# Mutations in a nanobody designed against a molybdopterin synthase subunit

The target was the molybdopterin synthase sulfur carrier subunit from Breoghania.

Target sequence: MSETNLTSPVGTRRIQLRAGLVERAAMPFLDIPVPAQASAAALRAGIAEAYPELADVLGGCLLIAGDRVLGEDETVSAGMPLALVPPMRGG

Starting nanobody, numbered sequentially along the chain: QVQLVESGGGLVQSGDSLRLSCTASGRLSDIVNTGWYRQAPGKRRELVADINIGGDTEYADSVKGRFTISRDNTKDTVYLQMNSLKPEDTAVYYCNALSLIERRMYWGKGTQVTVSS

In silico complex, binder last:
Amino acid sequence: MSETNLTSPVGTRRIQLRAGLVERAAMPFLDIPVPAQASAAALRAGIAEAYPELADVLGGCLLIAGDRVLGEDETVSAGMPLALVPPMRGG
Amino acid sequence: QVQLVESGGGLVQSGDSLRLSCTASGRLSDIVNTGWYRQAPGKRRELVADINIGGDTEYADSVKGRFTISRDNTKDTVYLQMNSLKPEDTAVYYCNALSLIERRMYWGKGTQVTVSS
Repeated sequence: MSETNLTSPVGTRRIQLRAGLVERAAMPFLDIPVPAQASAAALRAGIAEAYPELADVLGGCLLIAGDRVLGEDETVSAGMPLALVPPMRGG
Repeated sequence: QVQLVESGGGLVQSGDSLRLSCTASGRLSDIVNTGWYRQAPGKRRELVADINIGGDTEYADSVKGRFTISRDNTKDTVYLQMNSLKPEDTAVYYCNALSLIERRMYWGKGTQVTVSS
């Protein structure tokens, strides 16, 4: 069986890392394969699978889509800018 | 609402320094991350420098060692000290801030930095 051109999953998403995460990841962004419309939960699972070194902190991180913090059950459209921010939880 | 106003841009020569300021019209203490992005003509906007409320900083590789971000909460202001400027640093520089209380990101209008060779 010849190998077919396995294109990236429906949406390879680039996630910008903000201060507090870049050193741990050793890179300024993440590229993860997710569906074009992925939930915050799916994004976190994809990050944890592709980048195990971040798994322990992901539950406390905020996912940003466009100009807002993404709620856990919300989905993002393809092409919407994504960022991951370590939380400053004090309350 | 938070409004961000950048200042300090201008035309300089290669090797010069500039200091950009970004002043928030709301409470900067409610802002957990602030940063500077830049966008050169025909390019996508890129994160140049980032600082969080805990003092962690991060820089794009192209500016490490030349740029320094800092934060003054008493003046609700974030600074970008840009040393050893190069023509490739020419761009509009935008301040960006994340508010946890409002759960959204804010952007300034941008300030032009132009570095001639």

All structures and effects on binding were computed from a model's assessment of the interface, and none was measured.

## Tyrosine in place of Asp50, aspartate in place of Leu100

Asp50 in CDR2 formed a salt bridge with target Arg18 and a hydrogen bond to the target's Ala19 backbone. Leu100 in CDR3 rested against target Leu62. Predicted affinity fell sharply from the starting design, which remained the running best. The candidate could not be placed reliably. Losing the salt bridge or putting a charge beside a leucine could each have been responsible.

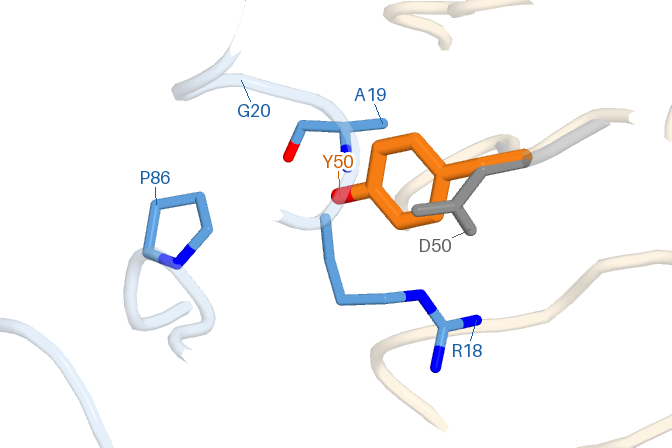
Tyrosine (orange) in place of Asp50 (gray), overlaid on the earlier pose, with target Arg18, Ala19, Gly20 and Pro86 (blue). Each close-up shows one of several predicted models, with close polar atoms joined by dashes; the discussion ignores those that don't recur across predictions.

## Serine in place of Ile53, alanine in place of Glu58

In CDR2, Ile53 contacted target Met88, and Glu58 lay against target Ala19 and Val22. The pair was predicted to boost binding and became the running best. Ala58 kept both contacts, while Ser53 made no consistent contact and binder Trp107 lost its hydrogen bond to target Asp67. Alanine may have suited the nonpolar patch better than an acid, especially with target Glu23 nearby, although binder Asp56 now approached that like charge.

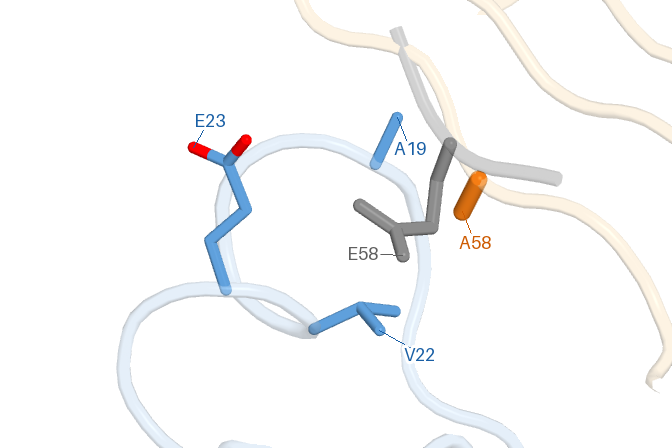
Alanine in place of Glu58, with target Ala19, Val22 and Glu23.

## Isoleucine in place of Asp50, proline in place of Arg104

Asp50 paired with target Arg18, whereas Arg104 in CDR3 only grazed target Asp67 and Arg68. These mutations were predicted to destabilize the complex severely and were dropped. No dependable pose emerged. Isoleucine cannot form a salt bridge, and proline may have distorted the neighboring binder backbone, which hydrogen-bonded to target Asp67 and Val69.

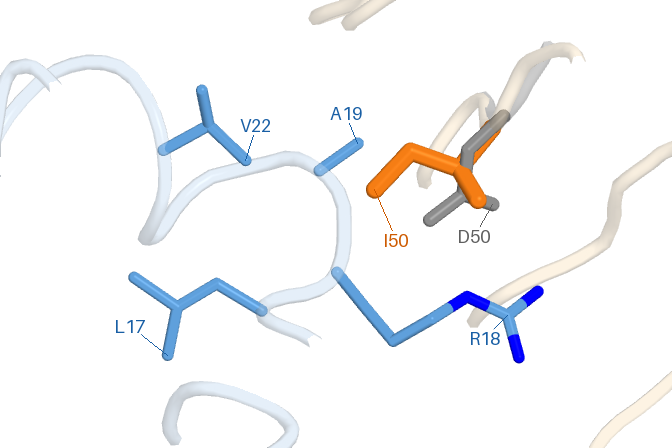
Isoleucine in place of Asp50, overlaid on the earlier pose, with target Leu17, Arg18, Ala19 and Val22.

## Isoleucine in place of Asn33, aspartate in place of Asn52

Asn33 in CDR1 lay against target Arg18, and Asn52 in CDR2 hydrogen-bonded to the target's Ala19 backbone. Predicted affinity rose, making this candidate the running best. Ile33 reached target Val85 as well as Arg18, and Asp52 exchanged the hydrogen bond for a salt bridge with target Arg89. Binder Trp107 regained its bond to target Asp67, while binder Asn96 lost one to Arg18. Added nonpolar contact and charge pairing could both have contributed.

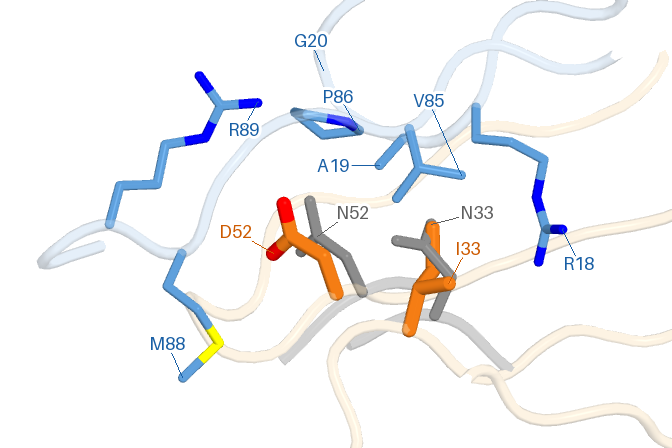
Aspartate in place of Asn52 and isoleucine in place of Asn33, with target residues including Arg18, Ala19, Val85 and Arg89.

## Glutamate in place of Ile33, tryptophan in place of Asn96

Ile33 contacted target Arg18 and Val85, and Asn96 in CDR3 lay at the edge of Arg18. The combination was predicted to be highly damaging and was discarded. Its binding position was uncertain. Glutamate may have buried a charge against the valine, or tryptophan may have crowded the arginine.

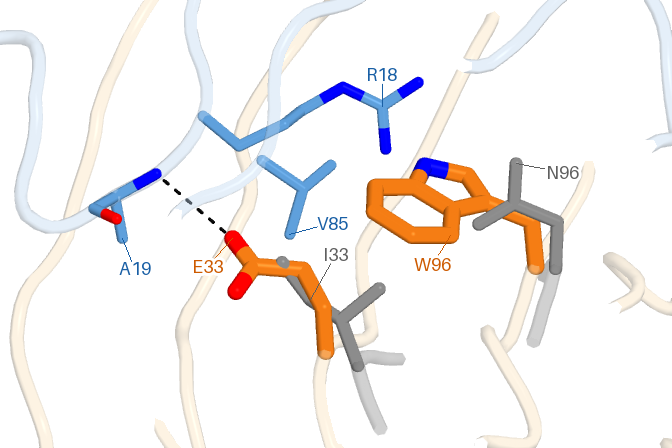
Glutamate in place of Ile33 and tryptophan in place of Asn96, with target Arg18, Ala19 and Val85.

## Isoleucine in place of Val32, tyrosine in place of Arg104

Val32 in CDR1 sat against target Met88, and Arg104 brushed target Asp67, Arg68 and Val69. Predicted affinity was essentially unchanged, and the running best was retained. Ile32 kept the Met88 contact, as expected of a similar branched side chain, and Tyr104 settled against Asp67 without evident benefit.

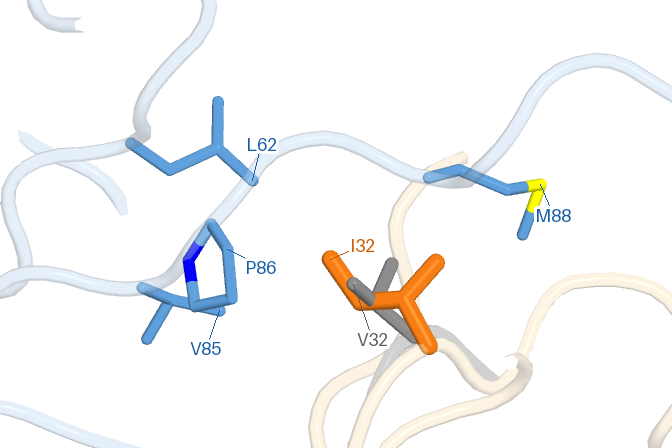
Isoleucine in place of Val32, with target Leu62, Val85, Pro86 and Met88.

## Leucine in place of Ile31, tyrosine in place of Arg104

Ile31 in CDR1 had no regular target partner, and Arg104 skirted target residues 67 to 69. Both mutations were predicted to be tolerated, with no gain, and neither was kept. Leu31 also stayed clear, Tyr104 contacted target Asp67 and Arg68, and binder Asn96 again hydrogen-bonded to target Arg18. This second neutral result with tyrosine suggested that the side chain at 104 mattered little.

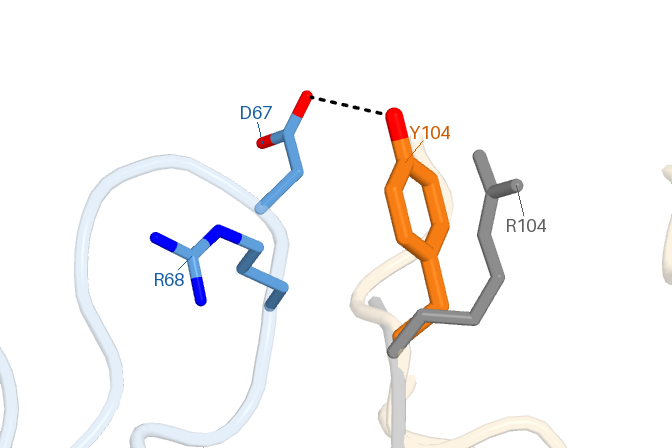
Tyrosine in place of Arg104, with target Asp67 and Arg68.

## Valine in place of Thr34, serine in place of Glu102

Thr34 in CDR1 was marginally in contact with target Arg18, and Glu102 in CDR3 had no lasting contact. The candidate was predicted to stabilize the complex and became the running best. Neither new residue added a contact, although binder Leu98 gained target Val69 and binder Leu100 left target Leu62. The contacts did not explain the gain, which may have come indirectly from loop shape or charge.

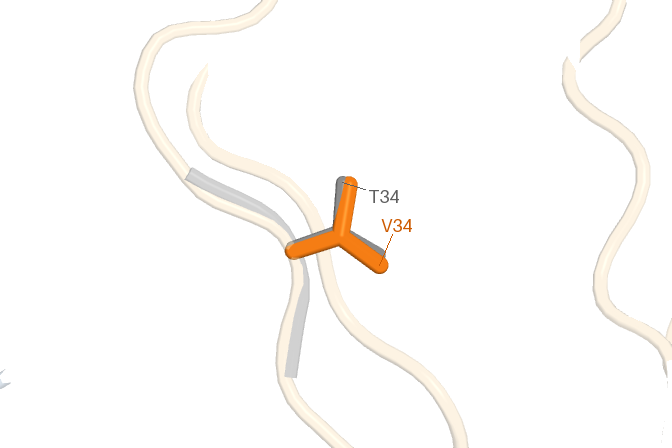
Valine in place of Thr34, with no target residue near enough to be drawn.

## Leucine in place of Ala58, lysine in place of Arg104

Ala58 fitted against target Ala19 and Val22, while Arg104 made glancing contact with target Asp67 and Arg68. The pair was predicted to diminish binding and was set aside. Leu58 contacted target Gln16 and Arg18 instead, and Lys104 had no consistent partner. Binder Leu47 lost Gln16, and binder Ser53 lost a contact it had acquired with target Met88. Leucine may have been too bulky for the site alanine occupied.

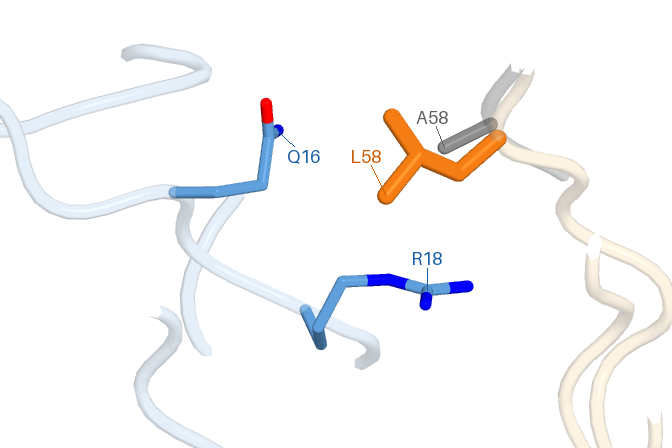
Leucine in place of Ala58, with the old binder overlaid on the new pose beside target Gln16 and Arg18.

## Asparagine in place of Ile31, glutamate in place of Asp50

Ile31 just reached target Met88, and Asp50 bonded to both target Arg18 and the Ala19 backbone. Predicted affinity fell, so the running best stood. Glu50 kept the salt bridge but lost the backbone bond, while Asn31 contacted Met88 and hydrogen-bonded to the target's Arg89 backbone. The pose shifted: binder Arg45 gained a salt bridge with target Asp67, but binder Val32 and Ile33 lost contacts. The longer acid may have held Arg18 at the cost of the surrounding fit.

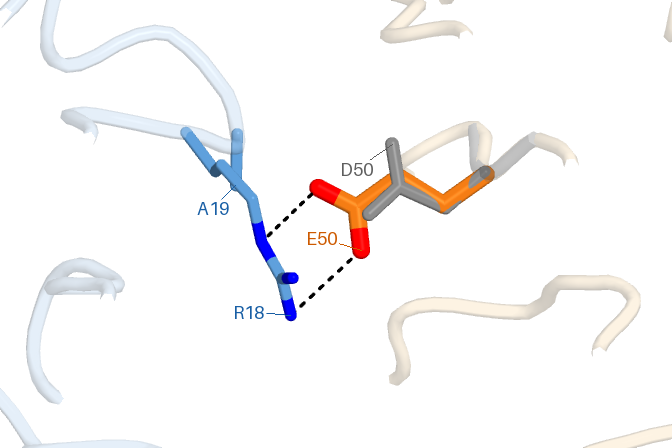
Glutamate in place of Asp50, with the old binder overlaid on the new pose beside target Arg18 and Ala19.

## Tryptophan in place of Thr57, methionine in place of Arg103

Thr57 in CDR2 skimmed target Ala19 and Gly20. Arg103 in CDR3 lay against target Val69, their backbones joined by a hydrogen bond. The candidate was predicted to destabilize the complex and was not kept. Trp57 remained peripheral, and Met103 kept the Val69 interactions and added target Leu62. However, binder Leu98 lost Val69, and binder Ser53 lost its hydrogen bond to the target's Arg89 backbone. These losses may have outweighed the gains, which included binder Met105 reaching target Ile64.

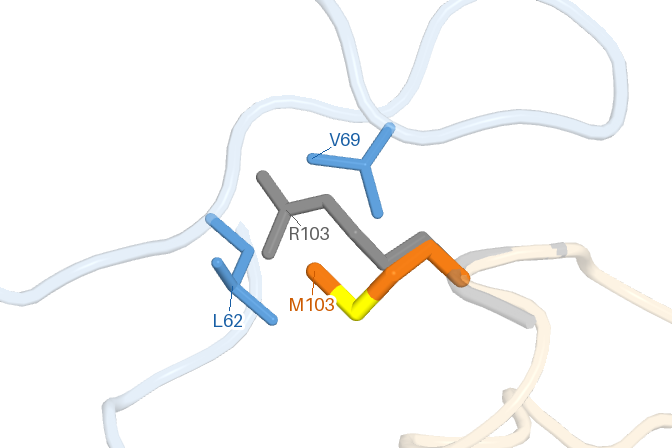
Methionine in place of Arg103, with target Leu62 and Val69.

## Glutamate in place of Asp52, threonine in place of Ser53

Asp52 now simply rested on target Ala19, while Ser53 contacted target Met88 and bonded to the Arg89 backbone. A fall in predicted affinity left the running best in place. Glu52 kept Ala19, but Thr53 lost both interactions, and binder Leu98 lost target Val69. Branching at 53, shared by the original isoleucine, may have hindered the approach to the target backbone, although the longer acid could also have been responsible.

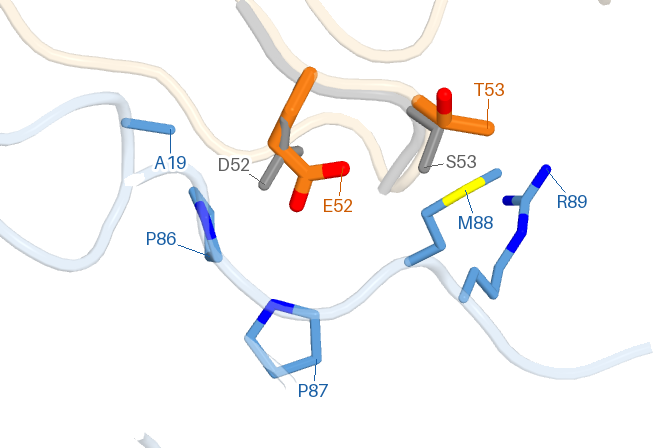
Threonine in place of Ser53 and glutamate in place of Asp52, with target Ala19 and Pro86 to Arg89.

## Arginine in place of Asp50, asparagine in place of Ser53

Asp50 engaged target Arg18 and Ala19, and Ser53 engaged target Met88 and Arg89. These mutations were predicted to diminish binding greatly and were dropped. The model found no reliable arrangement. Arginine at 50 would have faced the positive Arg18, probably turning attraction into repulsion.

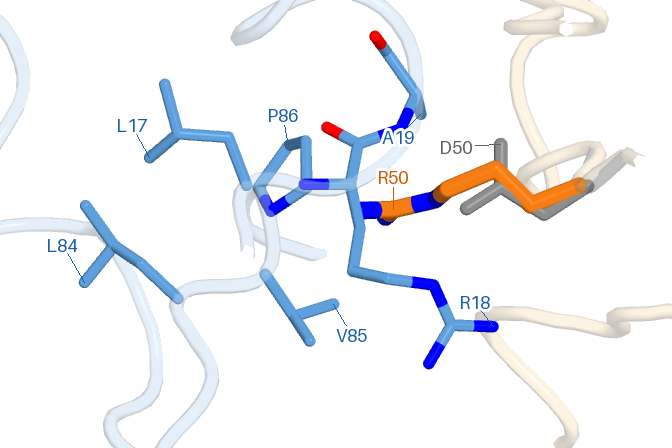
Arginine in place of Asp50, overlaid on the earlier pose, with target residues including Arg18, Ala19 and Val85.

## Tyrosine in place of Gly35, arginine in place of Met105

Gly35 in CDR1 bordered target Arg18. Met105 in CDR3 lay against target Asp67 and shared a backbone hydrogen bond with it. Predicted affinity dropped steeply, and the candidate was rejected. Its pose was unresolved. Tyrosine may have filled space needed by Arg18, and arginine, despite the nearby acid, may have been ill suited to the vicinity of target Ile64.

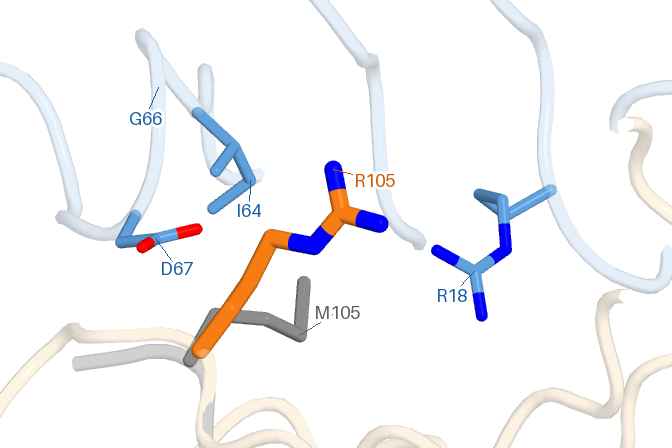
Arginine in place of Met105, overlaid on the earlier pose, with target Arg18, Ile64, Gly66 and Asp67.

## Histidine in place of Asp56, tyrosine in place of Arg103

Asp56 in CDR2 lightly touched target Ala19 and Gly20, and Arg103 paired with target Val69. The combination was predicted to be strongly damaging and was not adopted. His56 contacted Gly20, and Tyr103 preserved the Val69 interactions. Elsewhere, binder Val32 lost target Leu62, Ser53 lost its bond to target Arg89, and Leu98 lost Val69. These changes did not fully explain so large a decline.

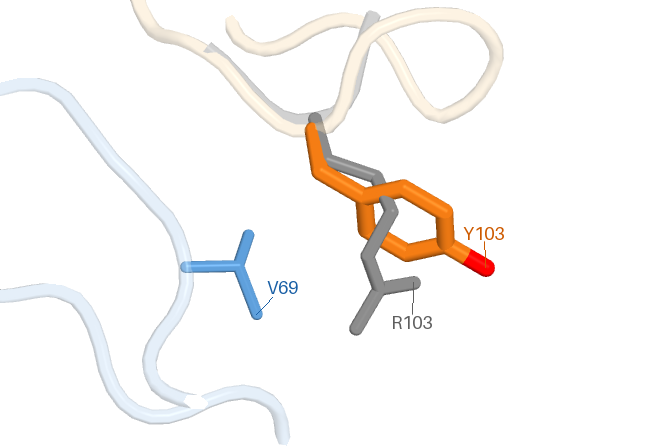
Tyrosine in place of Arg103, with target Val69.

## Aspartate in place of Val32, asparagine in place of Asp50

Val32 nestled against target Leu62 and Met88, and Asp50 held target Arg18 and the Ala19 backbone. The mutations were predicted to destabilize the complex markedly and were discarded. No trustworthy pose was obtained. A charge in the nonpolar patch and a neutralized partner for Arg18 were both plausible causes.

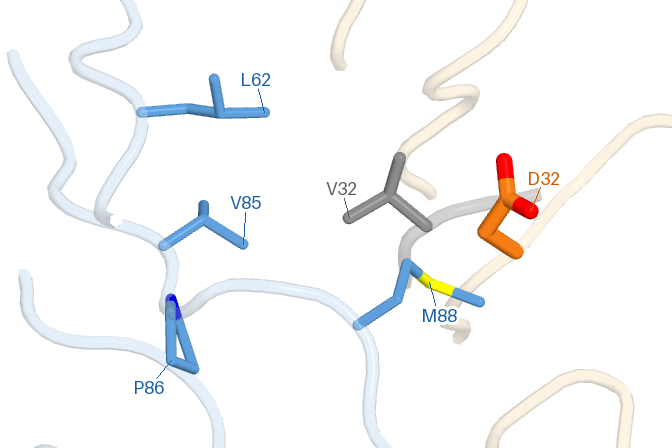
Aspartate in place of Val32, with target Leu62, Val85, Pro86 and Met88.

## The final design and what the predictions favor

The best design carried Ile33, Val34, Asp52, Ser53, Ala58 and Ser102. Its predicted affinity was far above that of the starting nanobody, with moderate confidence in the interface.

Final sequence: QVQLVESGGGLVQSGDSLRLSCTASGRLSDIVIVGWYRQAPGKRRELVADIDSGGDTAYADSVKGRFTISRDNTKDTVYLQMNSLKPEDTAVYYCNALSLISRRMYWGKGTQVTVSS

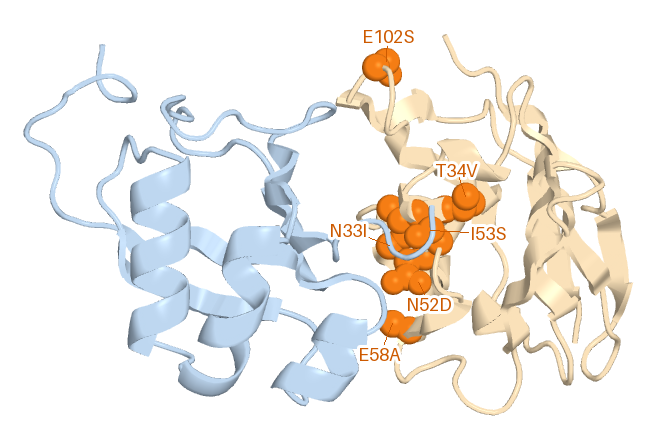
The final complex, with the target in pale blue, the binder in pale orange and side chains differing from the start as orange spheres.

Because mutations came in pairs, preferences at single positions remained inferences. The clearest was for aspartate at binder position 50, reaching both target Arg18 and the Ala19 backbone. Every candidate that replaced it had lower predicted affinity, with the smallest loss when glutamate preserved the charge. Binder Tyr37, Leu47 and Ile33 also surrounded Arg18.

The predictions favored aliphatic binder residues against the target's nonpolar surface: valine or isoleucine at 32 by Leu62 and Met88, Ile33 by Val85, Leu98 by Ile64 and Val69, and Leu100 by Met88. In CDR2 they favored short side chains, with Asp52 and Ala58 beside target Ala19 and Ser53 at the target's Arg89 backbone. Binder Arg103 and Met105 supplied backbone hydrogen bonds to target Val69 and Asp67, the latter also bonded by binder Trp107. Position 104 accepted tyrosine.

The predictions argued against losing the acid at 50, placing charges at 32, 33, 100 or 105, and adding bulk at 35, 58 or 96.